The target is a DUF6972 domain-containing protein from Cyanophyceae.

Target sequence: MPLEDGDKRKPPRGLNLAERHVQKHLPDTPQMLKLLKEDGKAHVFNDLQTLLEVTEALFESGEFVGTVRGHERYGMYFDRAIGYRIDLEGTRLPLYFAEMKIIKGEYHVIPRTKPSEVI

Starting minibinder: MERVRRILRRTLRRIERRAVSPELRMLALRTFAGIAVMRKEGLTEESFRREIEENREALERVMSPEELEEFVREMEAAIRQ

The two are predicted to dock like this:
């Protein structure tokens, strides 16, 4: 469920993509496989085209969901699956939410099941 | 602006399907995301051309000269709309 605190903050502009954080959210990268081993699951976008589409949508329509240690988060639901969570058994669960995280002039996007818990 | 987004996504899909290296795929994503961000800060033919020139080496590693010329033409036409 999205936050309803009334904050209408919008993502800032001029941010650079944090490439190092994106690879773990793409299928079958070494970074994704490491997360799968370490956490028992990984969340990935369907493909690069979908990641770009989600990025565009978040900059245009993402809702502020909170701040954790000064790092703003913006999120939105999509009307179709934009990625999946994969576990060690290879089971895939569709994901309909995505979140942009902003850190020191950089951003990256993460597919999720629901908004992250923030303050 | 929908045409700009369609061209960017279609082109990125073509690049991804070529089985180019992960590094080249990431270069393409970064470049196209940069163009998308610039849209919110005033995408014009001039700013688009500047972005292409700044990234020409990367773009030439993921597209043939003919494909790059077509991409630029399509984008400029979409921007003029």
């Amino acid at each position: 469920m999205p936050l309803e605190d009334g904050d209408k903050r919008k993502p800032p502009r001029g941010l650079n993509l944090a490439e190092r954080h994106v690879q773990k959210h793409l299928p079958d990268t070494p970074q994704m496989l490491k997360l799968l081993k370490e956490d028992g699951k990984a969340h990935v976008f369907n493909d690069l085209q979908t990641l770009l589409e989600v990025t565009e949508a978040l900059f245009e329509s993402g809702e502020f969901v909170g701040t954790v240690r000064g790092h703003e988060r913006y999120g939105m639901y999509f009307d179709r699956a934009i990625g999946y969570r994969i576990d060690l058994e290879g089971t895939r669960l569709p994901l309909y939410f995505a979140e942009m995280k902003i850190i020191k002039g950089e951003y990256h996007v993460i597919p999720r099941t629901k908004p992250s818990e923030v303050i | 602006m929908e045409r700009v987004r369609r061209i960017l996504r279609r082109t990125l899909r073509r690049i991804e399907r070529r089985a180019v290296s992960p590094e080249l795929r990431m270069l393409a994503l970064r470049t196209f995301a940069g163009i998308a961000v610039m849209r919110k800060e005033g995408l014009t033919e001039e700013s688009f051309r500047r972005e292409i020139e700044e990234n020409r080496e990367a773009l030439e590693r993921v597209m043939s000269p003919e494909e790059l010329e077509e991409f630029v033409r399509e984008m400029e036409a979409a921007i003029r709309q």

All structures and binding effects described here are computed predictions, not measurements.

K40S binding outlook: predicted to be negative. The binder's Lys40 sits in a loop with no stable target contact, and serine there only grazes the target's Arg13 and Phe59. These contacts do not explain the loss. The starting design remains the incumbent, the best design so far and the base for the next variant.

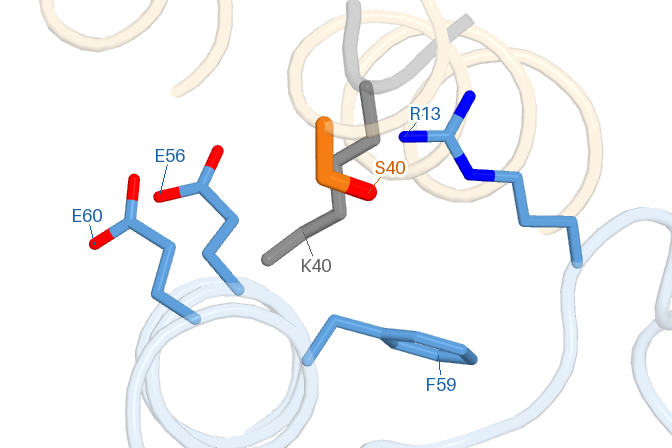
K40S near target Arg13 and Phe59, with the old side chain gray, the new one orange and target residues blue. Each close-up shows one of several predicted models, with close polar atoms joined by dashes; the text follows the consensus of the predictions, so the two can differ.

The E16H/M26F variant is one to drop, as it is predicted to bind far worse. In helix 1, the binder's Glu16 hydrogen-bonds to the backbone of target Leu48, while Met26 in helix 2 lies against target Glu19, Val22 and Gln23. The variant has no reliable placement on the target. A rigid ring may fit poorly where flexible methionine lay, but either substitution could be responsible.

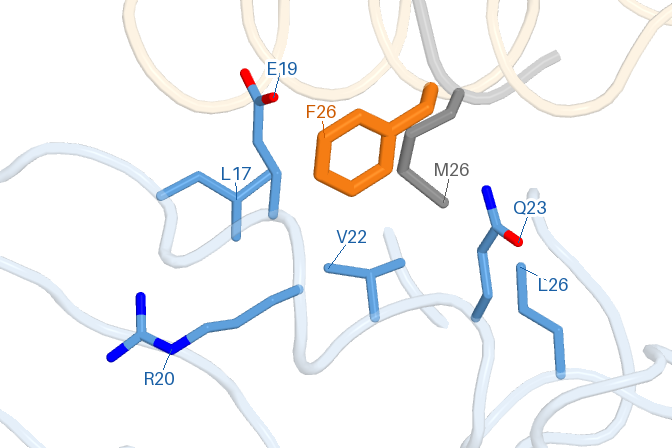
M26F beside target Glu19, Val22 and Gln23.

The expected effect of K40G/A78F is that binding gets much weaker. Neither the binder's Lys40 nor its Ala78, in helix 4, holds a steady target contact, yet the bound arrangement becomes uncertain. A looser loop or added bulk might disturb the binder's own fold.

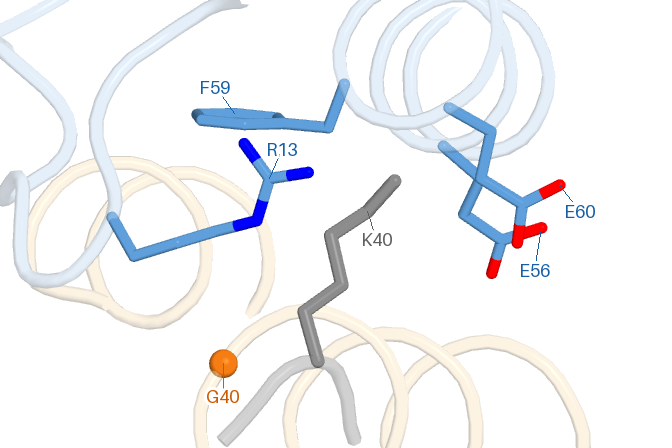
K40G laid onto the incumbent's pose, near target Arg13 and Phe59.

The computed outcome of A33L/M38Q for engagement of the target is an improvement. In helix 2, the binder's Ala33 only brushes target Leu52 and Tyr107, whereas leucine rests against target Leu17, Leu52 and Thr55. Further along, Met38 has no stable partner, but glutamine hydrogen-bonds to the backbone of target Gly14 and Leu15. Binder Val37 also gains contact with target Glu56, while binder Arg13 loses its hydrogen bond to target Gln49. Fuller hydrophobic packing and an amide that pairs with exposed backbone could both help, though their contributions cannot be separated. This variant becomes the incumbent.

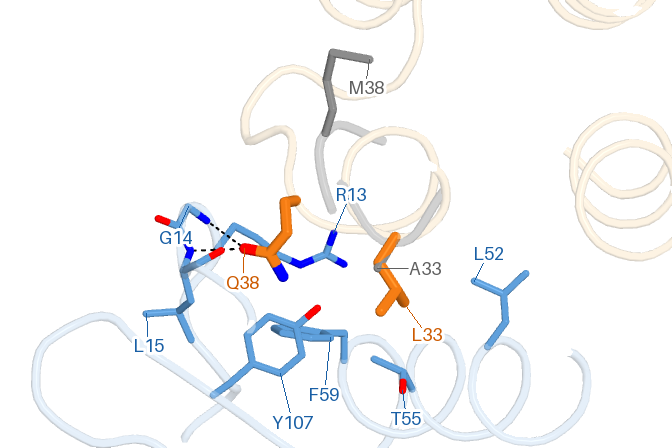
A33L/M38Q with target Gly14, Leu15, Leu52 and Thr55.

Once R30A is introduced, the binder is expected to hold the target far more loosely. Its Arg30, in helix 2, forms a salt bridge with target Glu19. Alanine still touches that glutamate and also meets target Leu17, but cannot pair with a charge. Losing the bridge probably outweighs the contacts gained elsewhere, including a restored hydrogen bond from binder Arg13 to target Gln49.

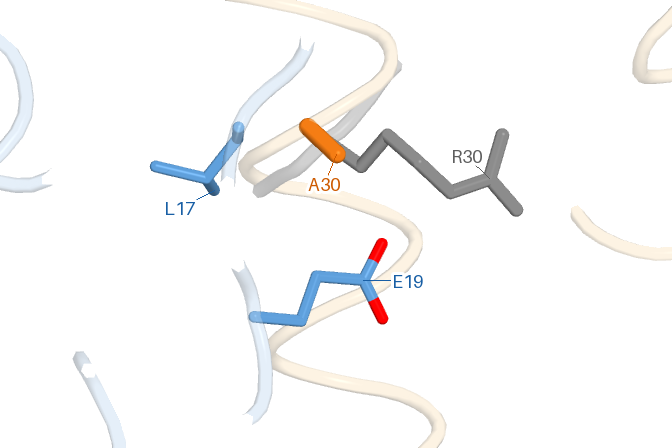
R30A beside target Leu17 and Glu19.

Modeling suggests that, upon E16N, the binder roughly retains its affinity. Its Glu16 touches target Asp47 and Leu48 and hydrogen-bonds to the latter's backbone, while asparagine keeps only the packing against Leu48. That bond may be worth little, or its loss may be offset by removing a negative charge near Asp47. The incumbent keeps Glu16.

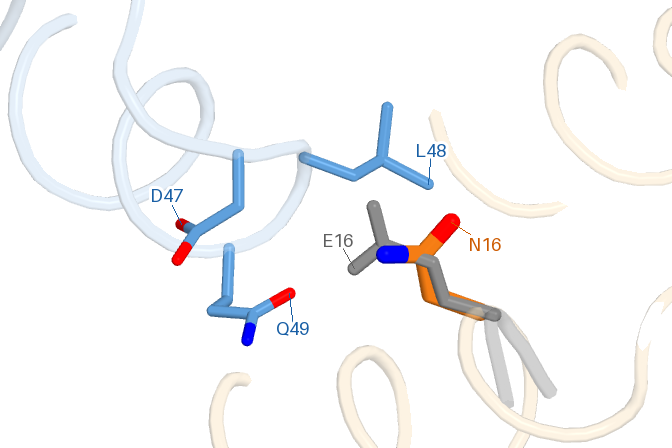
E16N beside target Asp47, Leu48 and Gln49.

M26Q/V37W binding outlook: predicted to be strongly negative. Binder Met26 covers target Glu19, Val22 and Gln23, and Val37, later in helix 2, sits against target Glu56 and Phe59. The variant yields no trustworthy complex. Glutamine's polarity or tryptophan's bulk could each spoil a close fit.

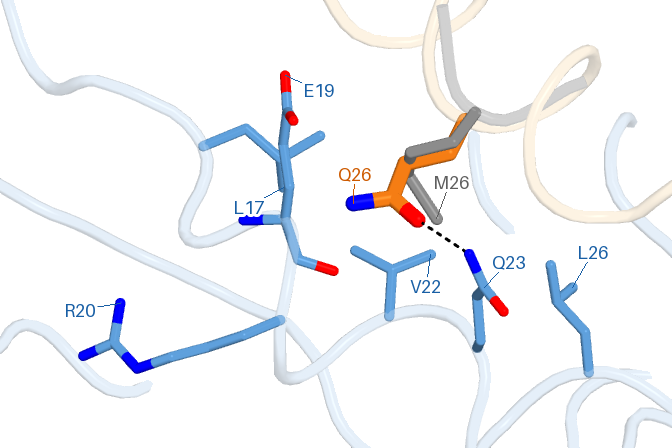
M26Q beside target Glu19, Val22 and Gln23.

The F32L variant is a discard, with much poorer predicted binding. The binder's Phe32, in helix 2, only skims target Leu52, and leucine makes no lasting contact. Binder Arg13 meanwhile trades packing on target Gln49 for a hydrogen bond. Such small changes hardly explain the loss, so the ring may serve mainly to support the binder's fold.

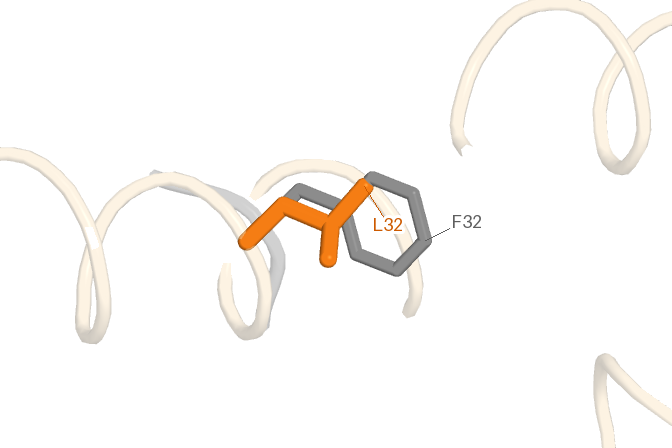
F32L, with no target residue near enough to draw.

The predicted effect of L12R is that binding gets far weaker. In helix 1, the binder's Leu12 nestles against target Leu48 and Leu52. With arginine, no dependable binding position emerges, plausibly because burying a charge against two leucines is costly.

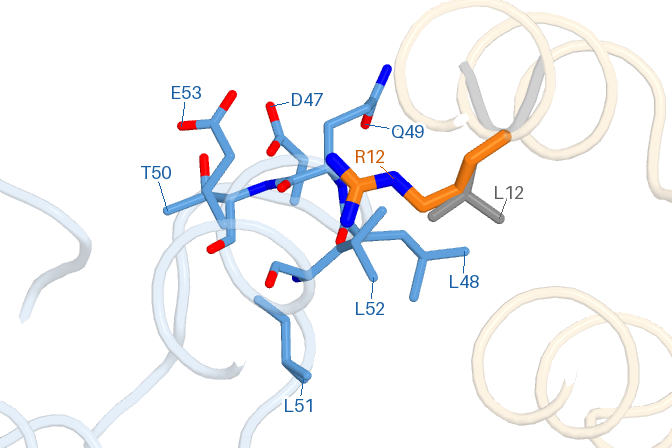
L12R laid onto the incumbent's pose, near target Leu48 and Leu52.

For R30K/F32N, the computed outcome is a large loss of engagement. The binder's Arg30 bridges to target Glu19 and its Phe32 lightly touches target Leu52, but the variant's contacts cannot be assigned with confidence. Lysine keeps the charge with a different reach and hydrogen-bonding geometry, while asparagine puts a small polar group in place of the ring. Either might do the damage.

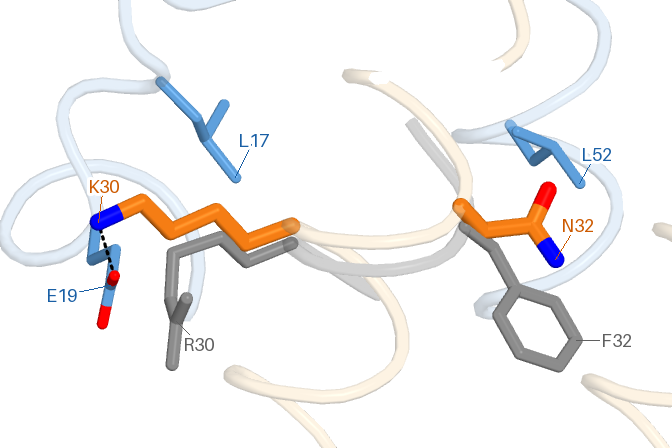
R30K/F32N with target Leu17, Glu19 and Leu52.

With L8W in place, the binder is predicted to grip the target much more loosely. Its Leu8, in helix 1, just reaches target Leu52, and the tryptophan variant has no well-defined docking position. The large indole may crowd the interface or the binder's own helices.

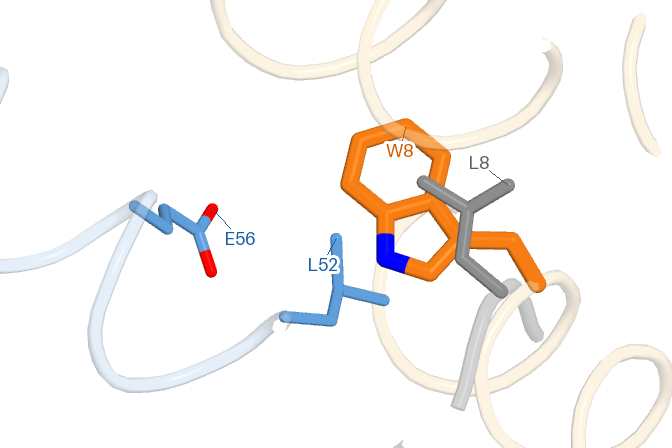
L8W near target Leu52 and Glu56.

Modeling suggests that, upon L33I/V37A, the binder loses a great deal of affinity. Isoleucine at binder position 33 keeps target Leu52 and Thr55 but misses Leu17. Alanine at 37 keeps a backbone hydrogen bond to target Arg13 and contact with Phe59, but misses Glu56. Both substitutions thin the packing along helix 2, suggesting that shape and reach matter as well as hydrophobicity.

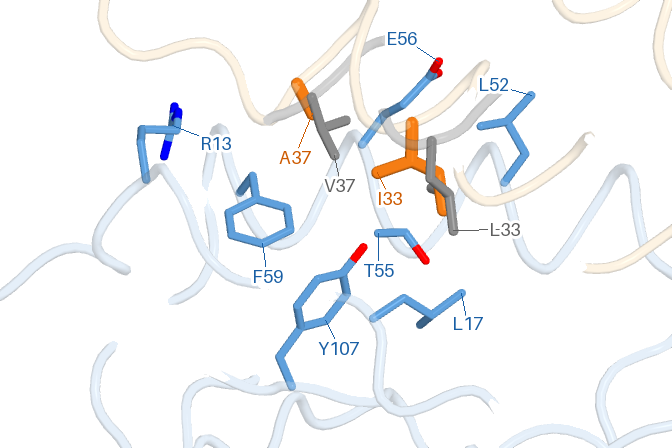
L33I/V37A with target Leu17, Leu52, Glu56 and Phe59.

R9P binding outlook: expected to be negative. The binder's Arg9, in helix 1, leans on target Glu53 and forms a salt bridge with Glu56. Proline touches target Gln49, Leu52 and Glu53 but forfeits the bridge. It also lacks the backbone hydrogen that a helix normally uses, so distortion may add to the cost.

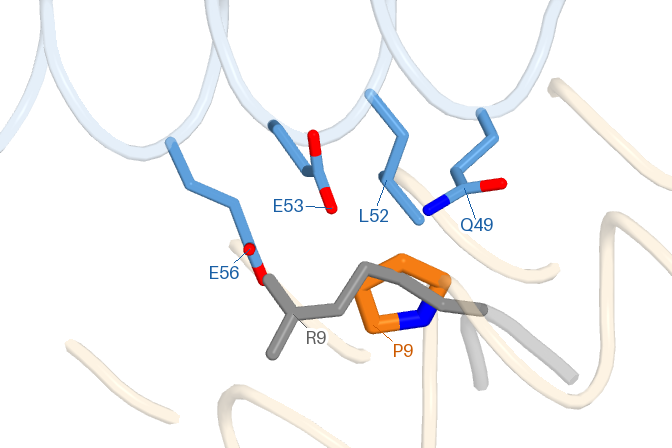
R9P beside target Gln49, Leu52, Glu53 and Glu56.

The L27R variant is a keeper, predicted to bind the target better. Neither leucine nor arginine at this helix 2 position touches the target steadily, although binder Leu29 gains contact with target Leu48. Direct contacts leave the gain unexplained; an extra positive charge may suit the acidic site from a distance. Arg27 joins Leu33 and Gln38 in the incumbent.

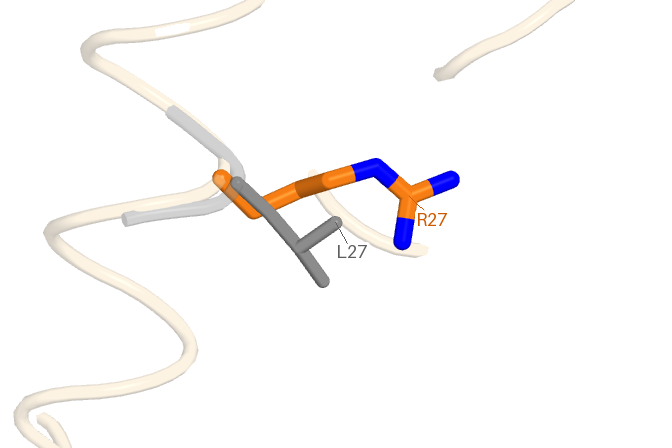
L27R, with no target residue near enough to draw.

The expected effect of V37A alone is that binding gets much weaker. The binder's valine rests on target Glu56 and Phe59, and with alanine the complex is no longer reliably placed. This isolates one half of the earlier pair and suggests that valine's branched side chain supplies important packing. The cost of L33I alone remains unknown.

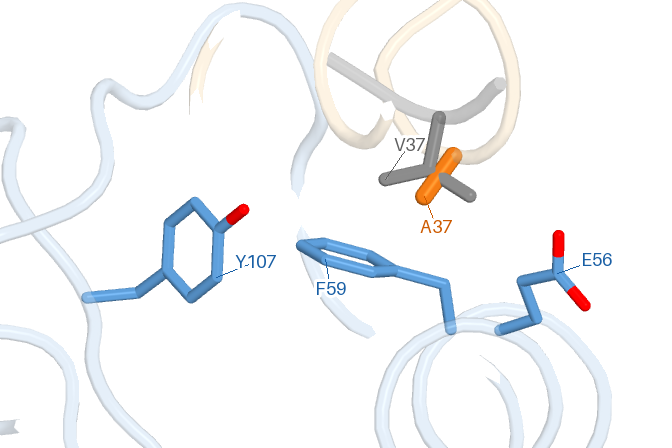
V37A near target Glu56, Phe59 and Tyr107.

The predicted outcome of R30A/R39F is a severe loss of engagement. Binder Arg30 pairs with target Glu19, whereas Arg39, in the binder's loop, only grazes target Arg13 and Gly14. No credible bound arrangement remains. R30A has already fared badly alone, so this says little about phenylalanine at 39.

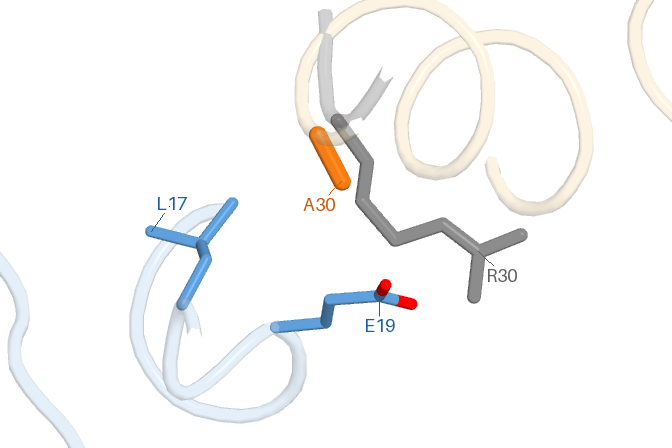
R30A near target Leu17 and Glu19.

Once R5N/K40N is made, the binder is expected to bind far more loosely. Its Arg5, in helix 1, lies along target Glu56 and forms a salt bridge with Glu60. In this incumbent, binder Lys40 rests on target Arg13 and Gly14. The variant's placement is too uncertain to give contacts, but short, neutral asparagines probably cannot replace the reach and charge of one or both residues.

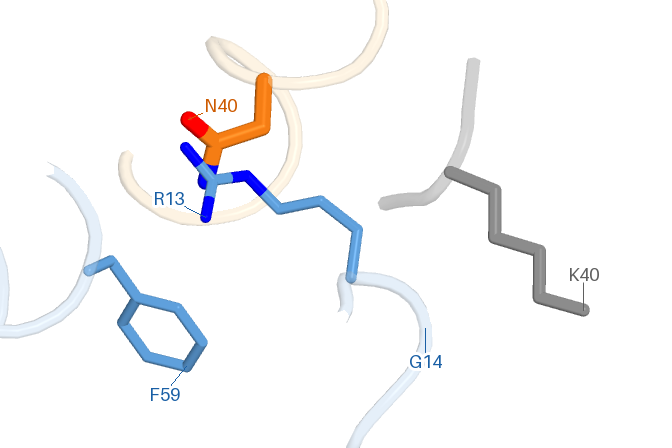
K40N laid onto the incumbent's pose, near target Arg13, Gly14 and Phe59.

Modeling suggests that, upon P22Q, the binder gains affinity. Its Pro22, early in helix 2, scarcely meets target Gln23, whereas glutamine hydrogen-bonds to it. Binder Leu29 also gains contact with target Leu17, while binder Arg25 loses contact with target Leu48. The longer side chain, whose amide can both donate and accept hydrogen bonds, probably suits this polar partner. The substitution is carried forward.

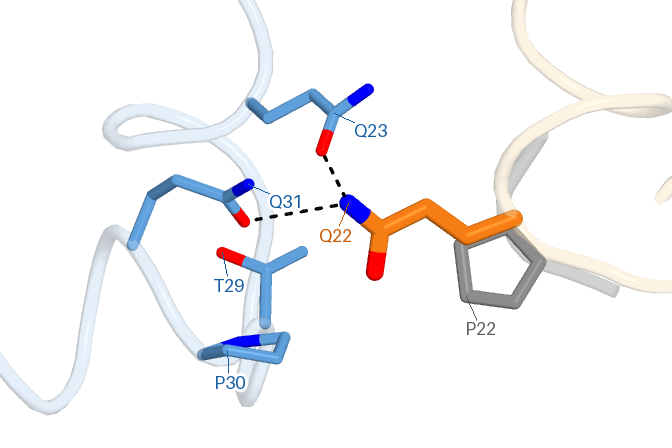
P22Q beside target Gln23 and Thr29.

The best design overall carries P22Q/L27R/A33L/M38Q. It is predicted to bind far better than the start, and its interface is modeled with confidence.

Final sequence: MERVRRILRRTLRRIERRAVSQELRMRALRTFLGIAVQRKEGLTEESFRREIEENREALERVMSPEELEEFVREMEAAIRQ

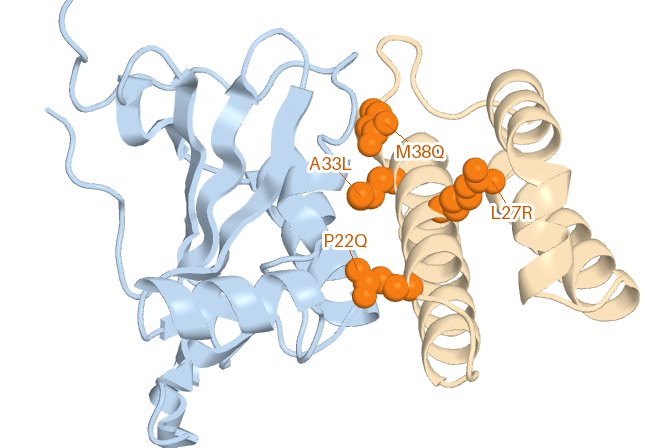
The whole final complex, with the target pale blue, the binder pale orange and side chains that differ from the start as orange spheres.

For this target, the predictions favor a closely fitted hydrophobic center. Binder Leu12, Leu29 and Leu33 cover the target's Leu17, Leu48, Leu51 and Leu52, flanked by binder Met26 on target Val22 and binder Val37 on target Phe59. Around that center they favor long, positive side chains, with binder Arg5, Arg9 and Arg30 pairing with target Glu60, Glu56 and Glu19, respectively. Arginine is also favored at binder position 27, without a direct contact.

Amides appear to suit the edges. In the final model, binder Gln22 hydrogen-bonds to target Gln23, and binder Gln38 to target Tyr107 and, backbone to backbone, Gly14. Binder position 16 tolerates asparagine. Within the binder, the predictions argue against a positive charge at 12, proline at 9, alanine at 30 or 37, and tryptophan at 8. They also favor keeping Phe32 and Lys40, whose replacement is costly even when they show little contact with the target.